Scientist: A tyrosine sits on a helix just past a strand in our target, ribosome-binding factor A from Wigglesworthia glossinidia brevipalpis. What does a nanobody need to bind around it?

The target is: MHSRENNRKFKISKEIQRKIALILQQKINDPRIGISTVSGVDLSSDFSHAKIFVTFLNKNTKQQIKSGLFILNKASFFIRKILNKTMRLRIIPKLTFIYDYSLIKGRNIDDLFNNNIVKISKKSI

The starting nanobody is: QLQLVESGGGLVQAGGSMRLSCAASRNIGYYVMGWHRQAPGKQRELVAKIYHQGTDYADSVKGRFTISRDNTKNTVYLQMNSLKVEDTAVYYCAAISLVTFEDYWGQGTQVTVSS

A model of the two together, with the target as the first chain:
């Protein structure tokens, strides 16, 4: 990656992060999502797709987080349309909301991942 | 959906090194990827995990094992150095989706460390 391309990609990623955070705060009022924080954005090289990293305040179980992510991802097309109205990009990326695992280290949710032992003989792969 | 195929296990002398590979059928950037192991008569335990901006290790392997990934090959590696007899186990590649929170497991590969 050249330094000019990295600077542009980084700048756009930060703008997307800020805009998505505002959209979630001001335009998305689904109580099943609760309070969410946008902790980062990973924009693809061709700018066609963005991973939106989120965490949820007061969601402490795998099922609660799974439910919030499901609702956010169902709303992703709506959120993308709002983003399109507020940004001047040649391509507005498709959005995928992803749980930010890096911010939960040492919390109850991390323990569920670490301690969730499933025997191979009982799990279909 | 996600398929995980491990390779690289086998027999190694104590103090030796071995590298495990886990090839994934999908873009690994959406998952926490990791290695677990199960020694005879013991519970399966986390060895190492890797995600977007970090890695974590079990205390028993810190400084000896390194997890890494190659996103262009959708492959996760476990470099195991200074191997001990107690590292003998079946090693499983595992993934959890950061979109759906569904778990995926490989079939496992045997690592045997002889004294």
């Amino acid at each position: 990656m050249h330094s000019r391309e990295n600077n542009r990609k980084f700048k756009i990623s930060k703008e997307i992060q800020r805009k998505i955070a505002l959209i979630l705060q001001q335009k998305i009022n689904d109580p099943r999502i609760g309070i969410s924080t946008v902790s980062g954005v990973d924009l693809s090289s061709d700018f066609s797709h963005a991973k939106i990293f989120v965490t949820f305040l007061n969601k402490n179980t795998k099922q609660q987080i799974k439910s919030g992510l499901f609702i956010l991802n169902k709303a992703s097309f709506f959120i993308r349309k709002i983003l399109n109205k507020t940004m001047r990009l040649r391509i507005i990326p498709k959005l995928t909301f992803i749980y930010d695992y890096s911010l939960i280290k040492g919390r109850n949710i991390d323990d569920l991942f670490n301690n969730n032992i499933v025997k191979i003989s009982k799990k279909s792969i | 959906q996600l398929q995980l195929v491990e390779s690289g296990g086998g027999l190694v002398q104590a103090g030796g090194s071995m590298r495990l590979s886990c090839a994934a059928s999908r873009n690994i950037g959406y998952y926490v990827m990791g290695w677990h192991r199960q020694a005879p008569g013991k519970q399966r335990e986390l060895v190492a995990k890797i995600y977007h901006q970090g890695t974590d290790y079990a205390d028993s392997v810190k400084g000896r094992f390194t997890i890494s990934r190659d996103n262009t090959k959708n492959t996760v590696y476990l470099q195991m150095n200074s191997l001990k007899v107690e590292d003998t186990a079946v090693y499983y590649c595992a993934a959890i989706s950061l979109v759906t929170f569904e778990d995926y497991w490989g079939q496992g590969t045997q690592v045997t460390v002889s004294s």

Colleague: Every structure and binding effect here is computed, a judgment of a predicted interface rather than a measurement. Numbering runs sequentially along each chain, not by an antibody scheme, and "the parent" means the best design so far.

Scientist: Would the F101Y candidate, changed in CDR3, bind less well than the start?

Colleague: No, about as well, by prediction. Neither settles into a reliable pose, so there are no contacts to interpret. The start remains the parent.

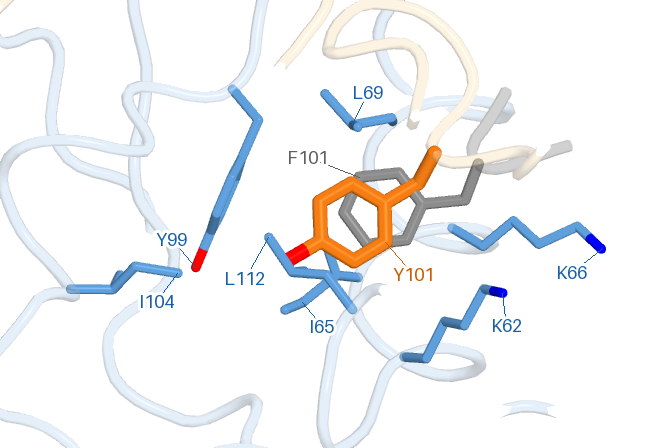
F101Y near target Ile65, Leu69 and Leu112, with the old side chain gray, the new one orange and target residues blue. These views use one predicted model apiece and draw its polar contacts as dashes; only those that persist from model to model count as bonds in the text.

Scientist: Does F101I compromise binding?

Colleague: No, it's a large predicted improvement, and this becomes the parent. A well-defined pose appears, with binder Ile101 against target Lys62, Ile65, Lys66, Leu69 and Leu112. This helical patch of hydrophobic residues and lysine stems seems to fit a branched aliphatic group better than either aromatic ring.

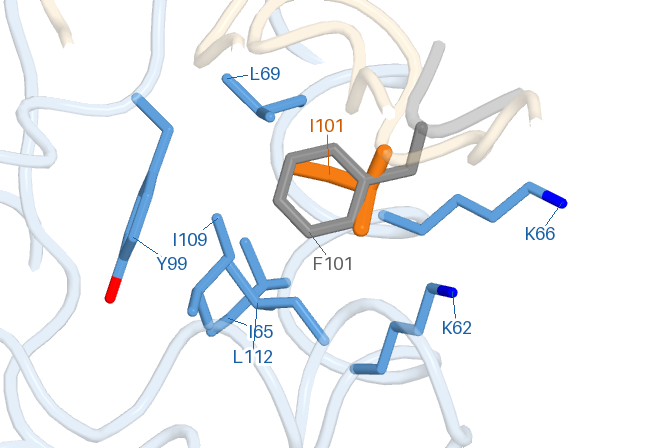
F101I among target Lys62, Ile65, Lys66, Leu69 and Leu112.

Scientist: Can Y51R with L98P out-bind the parent?

Colleague: No, it's predicted to fall far short. In CDR2, Arg51 still meets target Tyr101 but loses Ser102. In CDR3, Pro98 keeps the backbone hydrogen bond to target Tyr99 and contact with Ile98, but loses Tyr101. Binder Lys49 lets go of that tyrosine too. Thinner packing around it may be the cost, though neither change can be blamed alone.

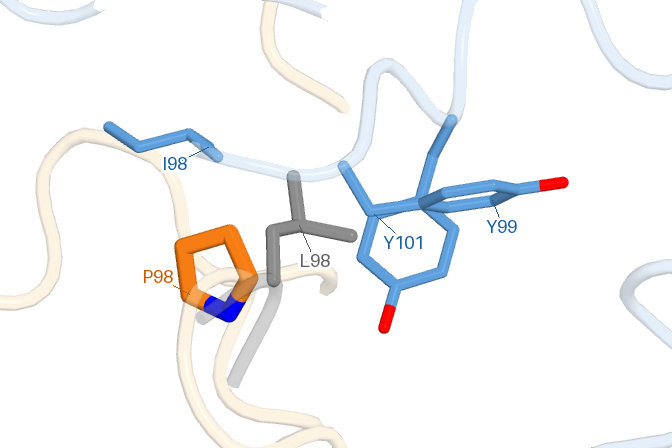
L98P beside target Ile98, Tyr99 and Tyr101.

Scientist: Would D56N bind less well?

Colleague: Yes, less well in the prediction. Neither side chain at this CDR2 position holds a steady target contact. Elsewhere, binder Val99 gains target Ile98 while binder Ala94 loses target Phe113, which doesn't clearly explain the result.

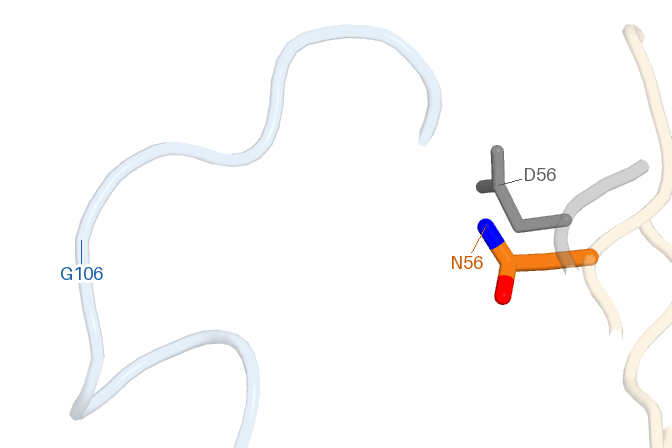
D56N near target Gly106.

Scientist: Do K49Q and D103M together compromise binding?

Colleague: Yes, they're predicted to. In CDR2, Lys49 hydrogen-bonds to and rests against target Tyr101, whereas Gln49 only grazes target Gly106. In CDR3, Met103 gives up Asp103's salt bridge to target Lys62. The pose shifts, shedding some packing on target Leu112 and Phe113. Either change could be responsible.

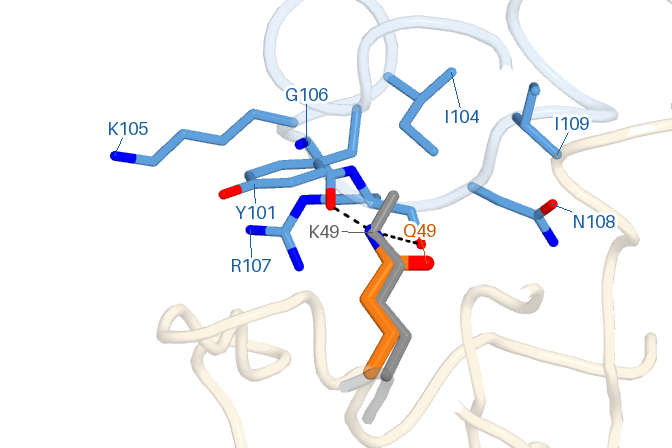
K49Q near target Tyr101 and Gly106.

Scientist: Can G54R out-bind the parent?

Colleague: Yes, the prediction says it can, so it's carried forward. Gly54 in CDR2 has no steady contact, while arginine brushes target Tyr101, Ser102 and Ile104. Binder Tyr30 gains a hydrogen bond to target Asp42 and packing on Phe53, although some CDR2 packing is lost. With so light a touch from the arginine, the benefit may be indirect.

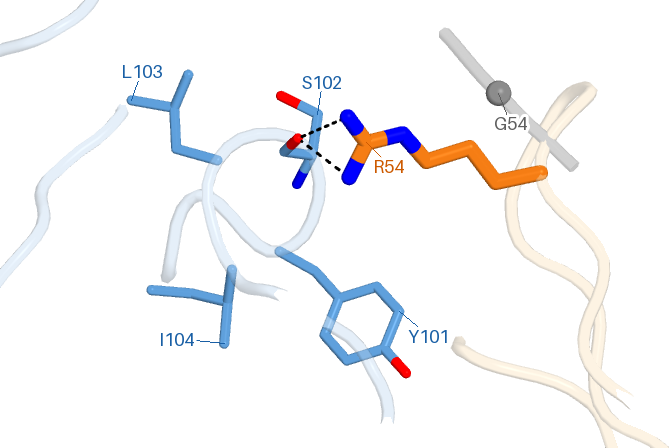
G54R beside target Tyr101, Ser102 and Ile104.

Scientist: Would D103S bind less well than this parent?

Colleague: Yes, far less well, as modelled. Binder Asp103 makes a salt bridge to target Lys62 and a hydrogen bond to Asn116. Serine, short and neutral, makes neither and only skims the surface, and the pose moves. The charge pair probably helps position CDR3.

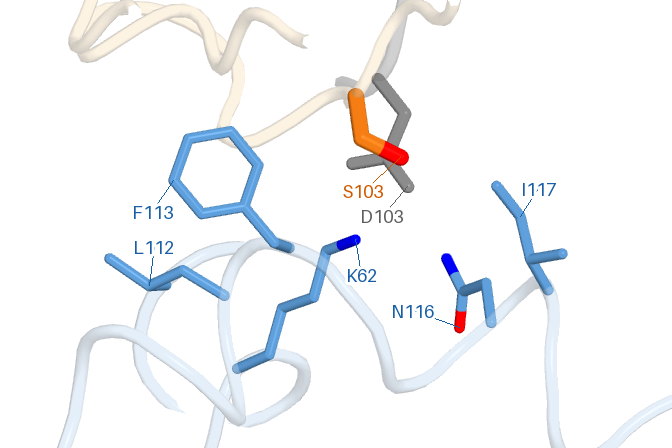
D103S near target Lys62, Phe113 and Asn116.

Scientist: Does V99G compromise binding?

Colleague: Yes, the predicted loss is large. Val99 in CDR3 lies against Thr96 and Ile98 on a target strand, and with glycine no dependable pose remains. Removing the side chain likely costs both packing and loop stiffness.

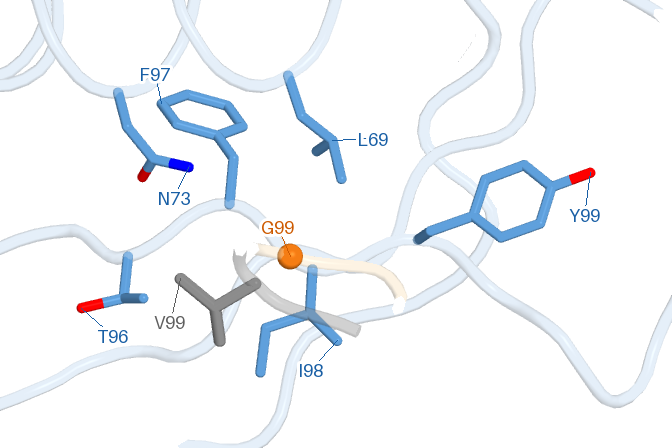
V99G laid onto the parent's pose, near target Thr96, Phe97 and Ile98.

Scientist: Can D103Q out-bind the parent?

Colleague: No, it's expected to fall short. Binder Gln103 hydrogen-bonds to target Lys62 and leans on Phe113, but the salt bridge and the bond to target Asn116 are gone. A neutral hydrogen bond apparently can't fully replace the negative charge.

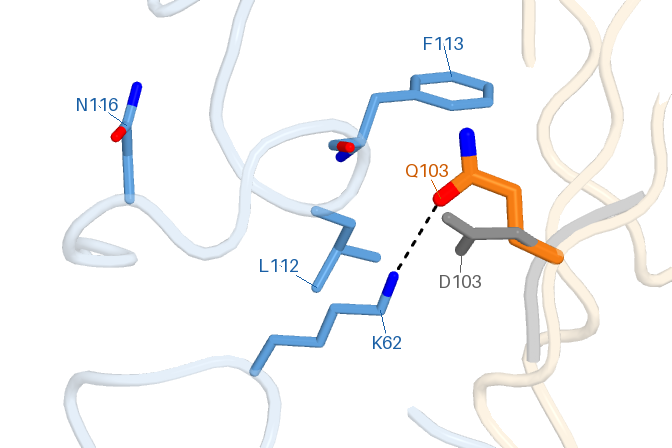
D103Q near target Lys62, Phe113 and Asn116.

Scientist: Would V32P, in CDR1, bind less well?

Colleague: No, predicted binding is about the same, and the parent keeps valine. Both side chains nestle against target Tyr101 and Phe113. Proline is similarly compact and nonpolar, which may be why it serves.

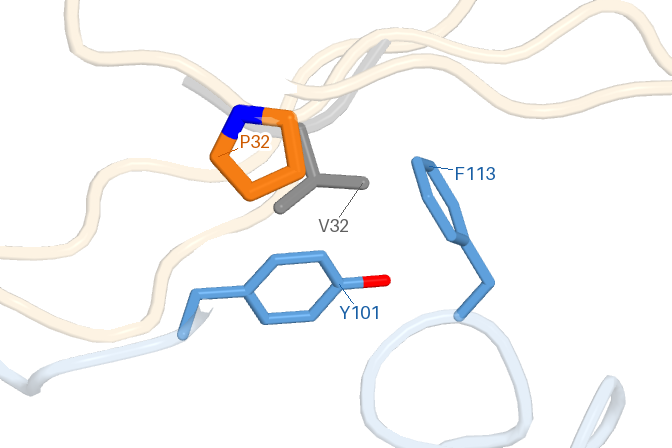
V32P beside target Tyr101 and Phe113.

Scientist: Does V32Q compromise binding?

Colleague: Yes, severely, according to the prediction. Glutamine keeps target Tyr101 but loses Phe113. The pose shifts, and binder Tyr30 parts from target Asp42 and Phe53. A longer, polar side chain seems ill suited to this aromatic surface.

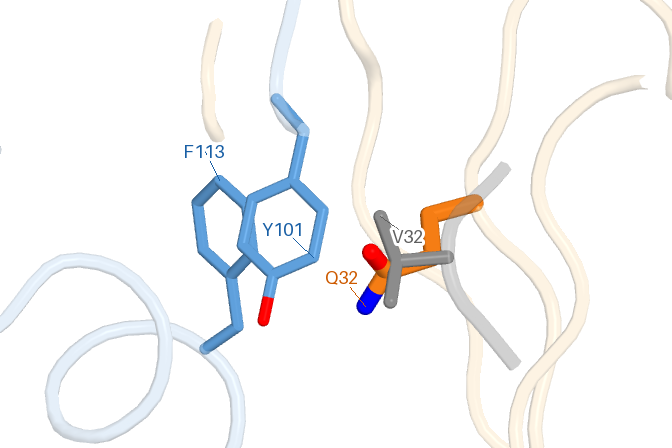
V32Q beside target Tyr101 and Phe113.

Scientist: Can E102Y out-bind the parent?

Colleague: No, it's a predicted tie, so the parent stays. Glu102 in CDR3 forms a salt bridge with target Lys66, which tyrosine hardly reaches. That charge pair appears more dispensable than the one at target Lys62.

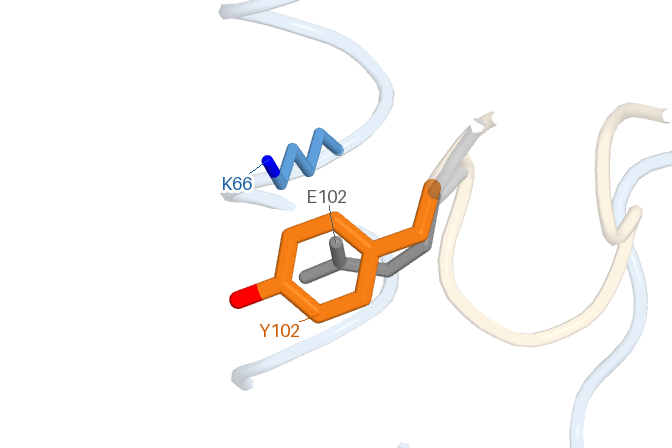
E102Y beside target Lys66.

Scientist: Would I96G with V99W bind less well?

Colleague: Yes, predicted binding is far weaker. In the parent's CDR3, Ile96 covers target Leu112 and Phe113, and Val99 covers target Thr96 and Ile98. The candidate has no trustworthy pose. Glycine may leave a gap and tryptophan may crowd the strand, but their effects can't be separated.

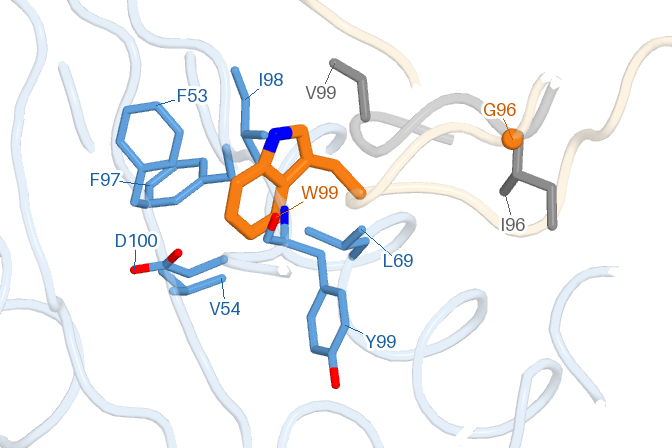
I96G and V99W laid onto the parent's pose, with target Phe53, Leu69, Ile98 and Tyr99.

Scientist: Does I96D compromise binding?

Colleague: Yes, it's computed to be far worse, and no convincing pose is found. Aspartate would put a charge where isoleucine meets target Leu112 and Phe113, and stripping water from it there is probably costly.

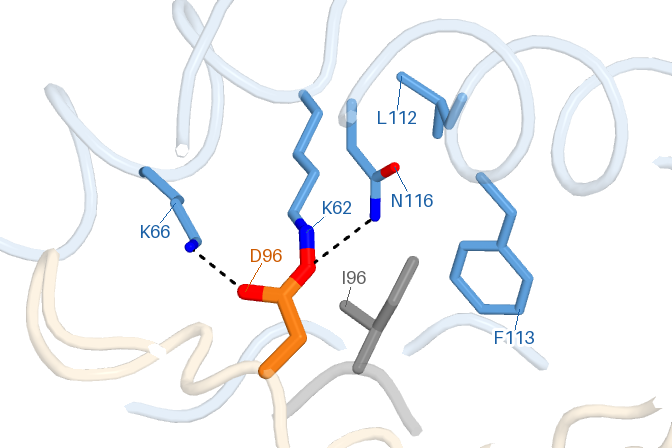
I96D near target Leu112 and Phe113.

Scientist: Can V32F out-bind the parent?

Colleague: No, it falls far short in the prediction. Phenylalanine keeps target Tyr101 and Phe113 and adds Ile109, but the pose moves and binder Lys49 loses its hydrogen bond to target Tyr101. Since valine and proline suit this spot and glutamine doesn't, size seems to matter, and being hydrophobic isn't enough.

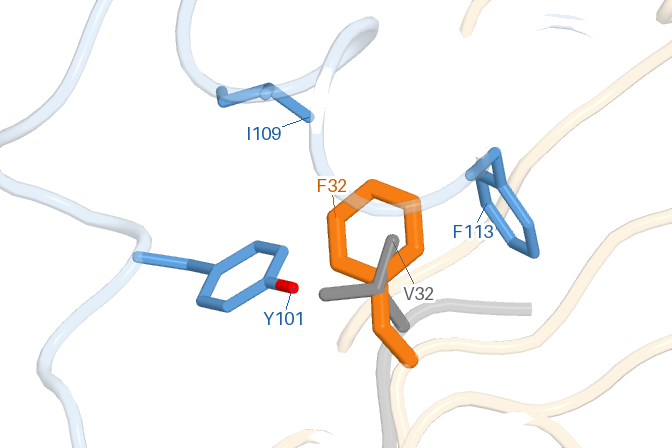
V32F among target Tyr101, Ile109 and Phe113.

Scientist: Would I96M with E102D bind less well?

Colleague: No, it's predicted to bind better, and both changes are kept. Binder Met96 retains target Leu112 and Phe113 and also reaches Tyr101, while binder Asp102 preserves the salt bridge to target Lys66. Framework Leu46 gains contact with target Phe113 and Asn114. Methionine's flexible reach may help, but neither change is seen alone.

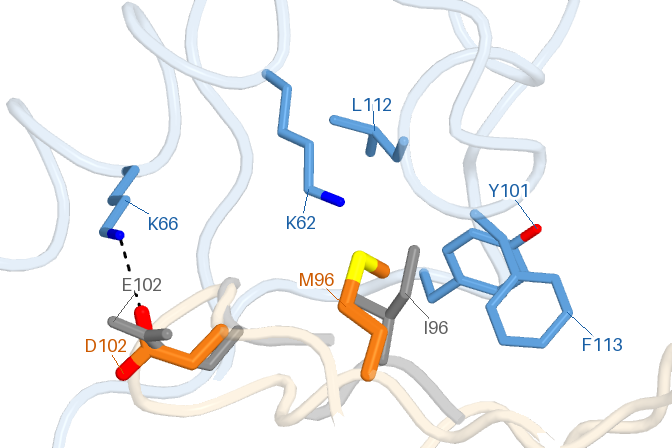
I96M and E102D with target Lys66, Tyr101, Leu112 and Phe113.

Scientist: Which design comes out best overall?

Colleague: That one, carrying G54R, I96M, F101I and E102D. It has a confidently modelled interface and is predicted to bind far better than the start.

Its sequence is: QLQLVESGGGLVQAGGSMRLSCAASRNIGYYVMGWHRQAPGKQRELVAKIYHQRTDYADSVKGRFTISRDNTKNTVYLQMNSLKVEDTAVYYCAAMSLVTIDDYWGQGTQVTVSS

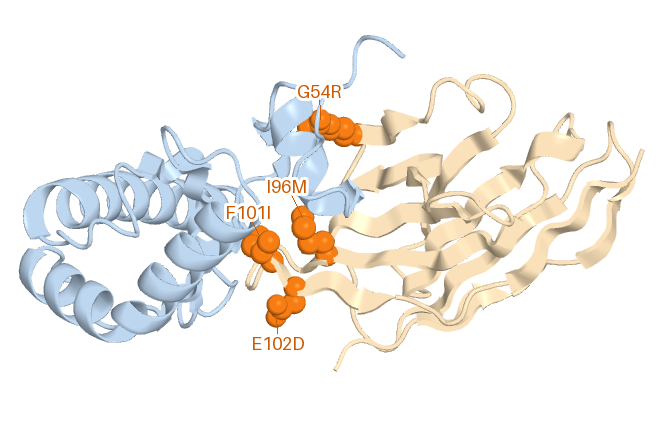
The whole final complex, with the target pale blue, the binder pale orange and side chains that differ from the start as orange spheres.

Scientist: So what does this target want from a binder?

Colleague: The predictions favor a CDR3 with well-fitted, nonaromatic hydrophobic side chains. Binder Ile101 sits against the target helix bearing Ile65 and Leu69, and binder Met96 or Ile96 covers target Leu112 and Phe113. Along the target's strand, binder Val99 supplies packing and binder Leu98 a backbone hydrogen bond.

Target Tyr101 and Phe113 form an aromatic hub, where the predictions prefer a compact nonpolar residue at binder position 32. Binder Lys49 and Tyr51 engage the tyrosine, and framework His36 and Leu46 meet the phenylalanine. Aspartate is favored at binder position 103, opposite target Lys62, while binder position 102 is more forgiving. Arginine is preferred to glycine at binder position 54, and in the final design it hydrogen-bonds to the backbone of target Ile104.

On the binder, the predictions argue against aromatic rings at 101, long or bulky side chains at 32, aspartate at 96, glycine at 99, asparagine at 56 and losing the negative charge at 103.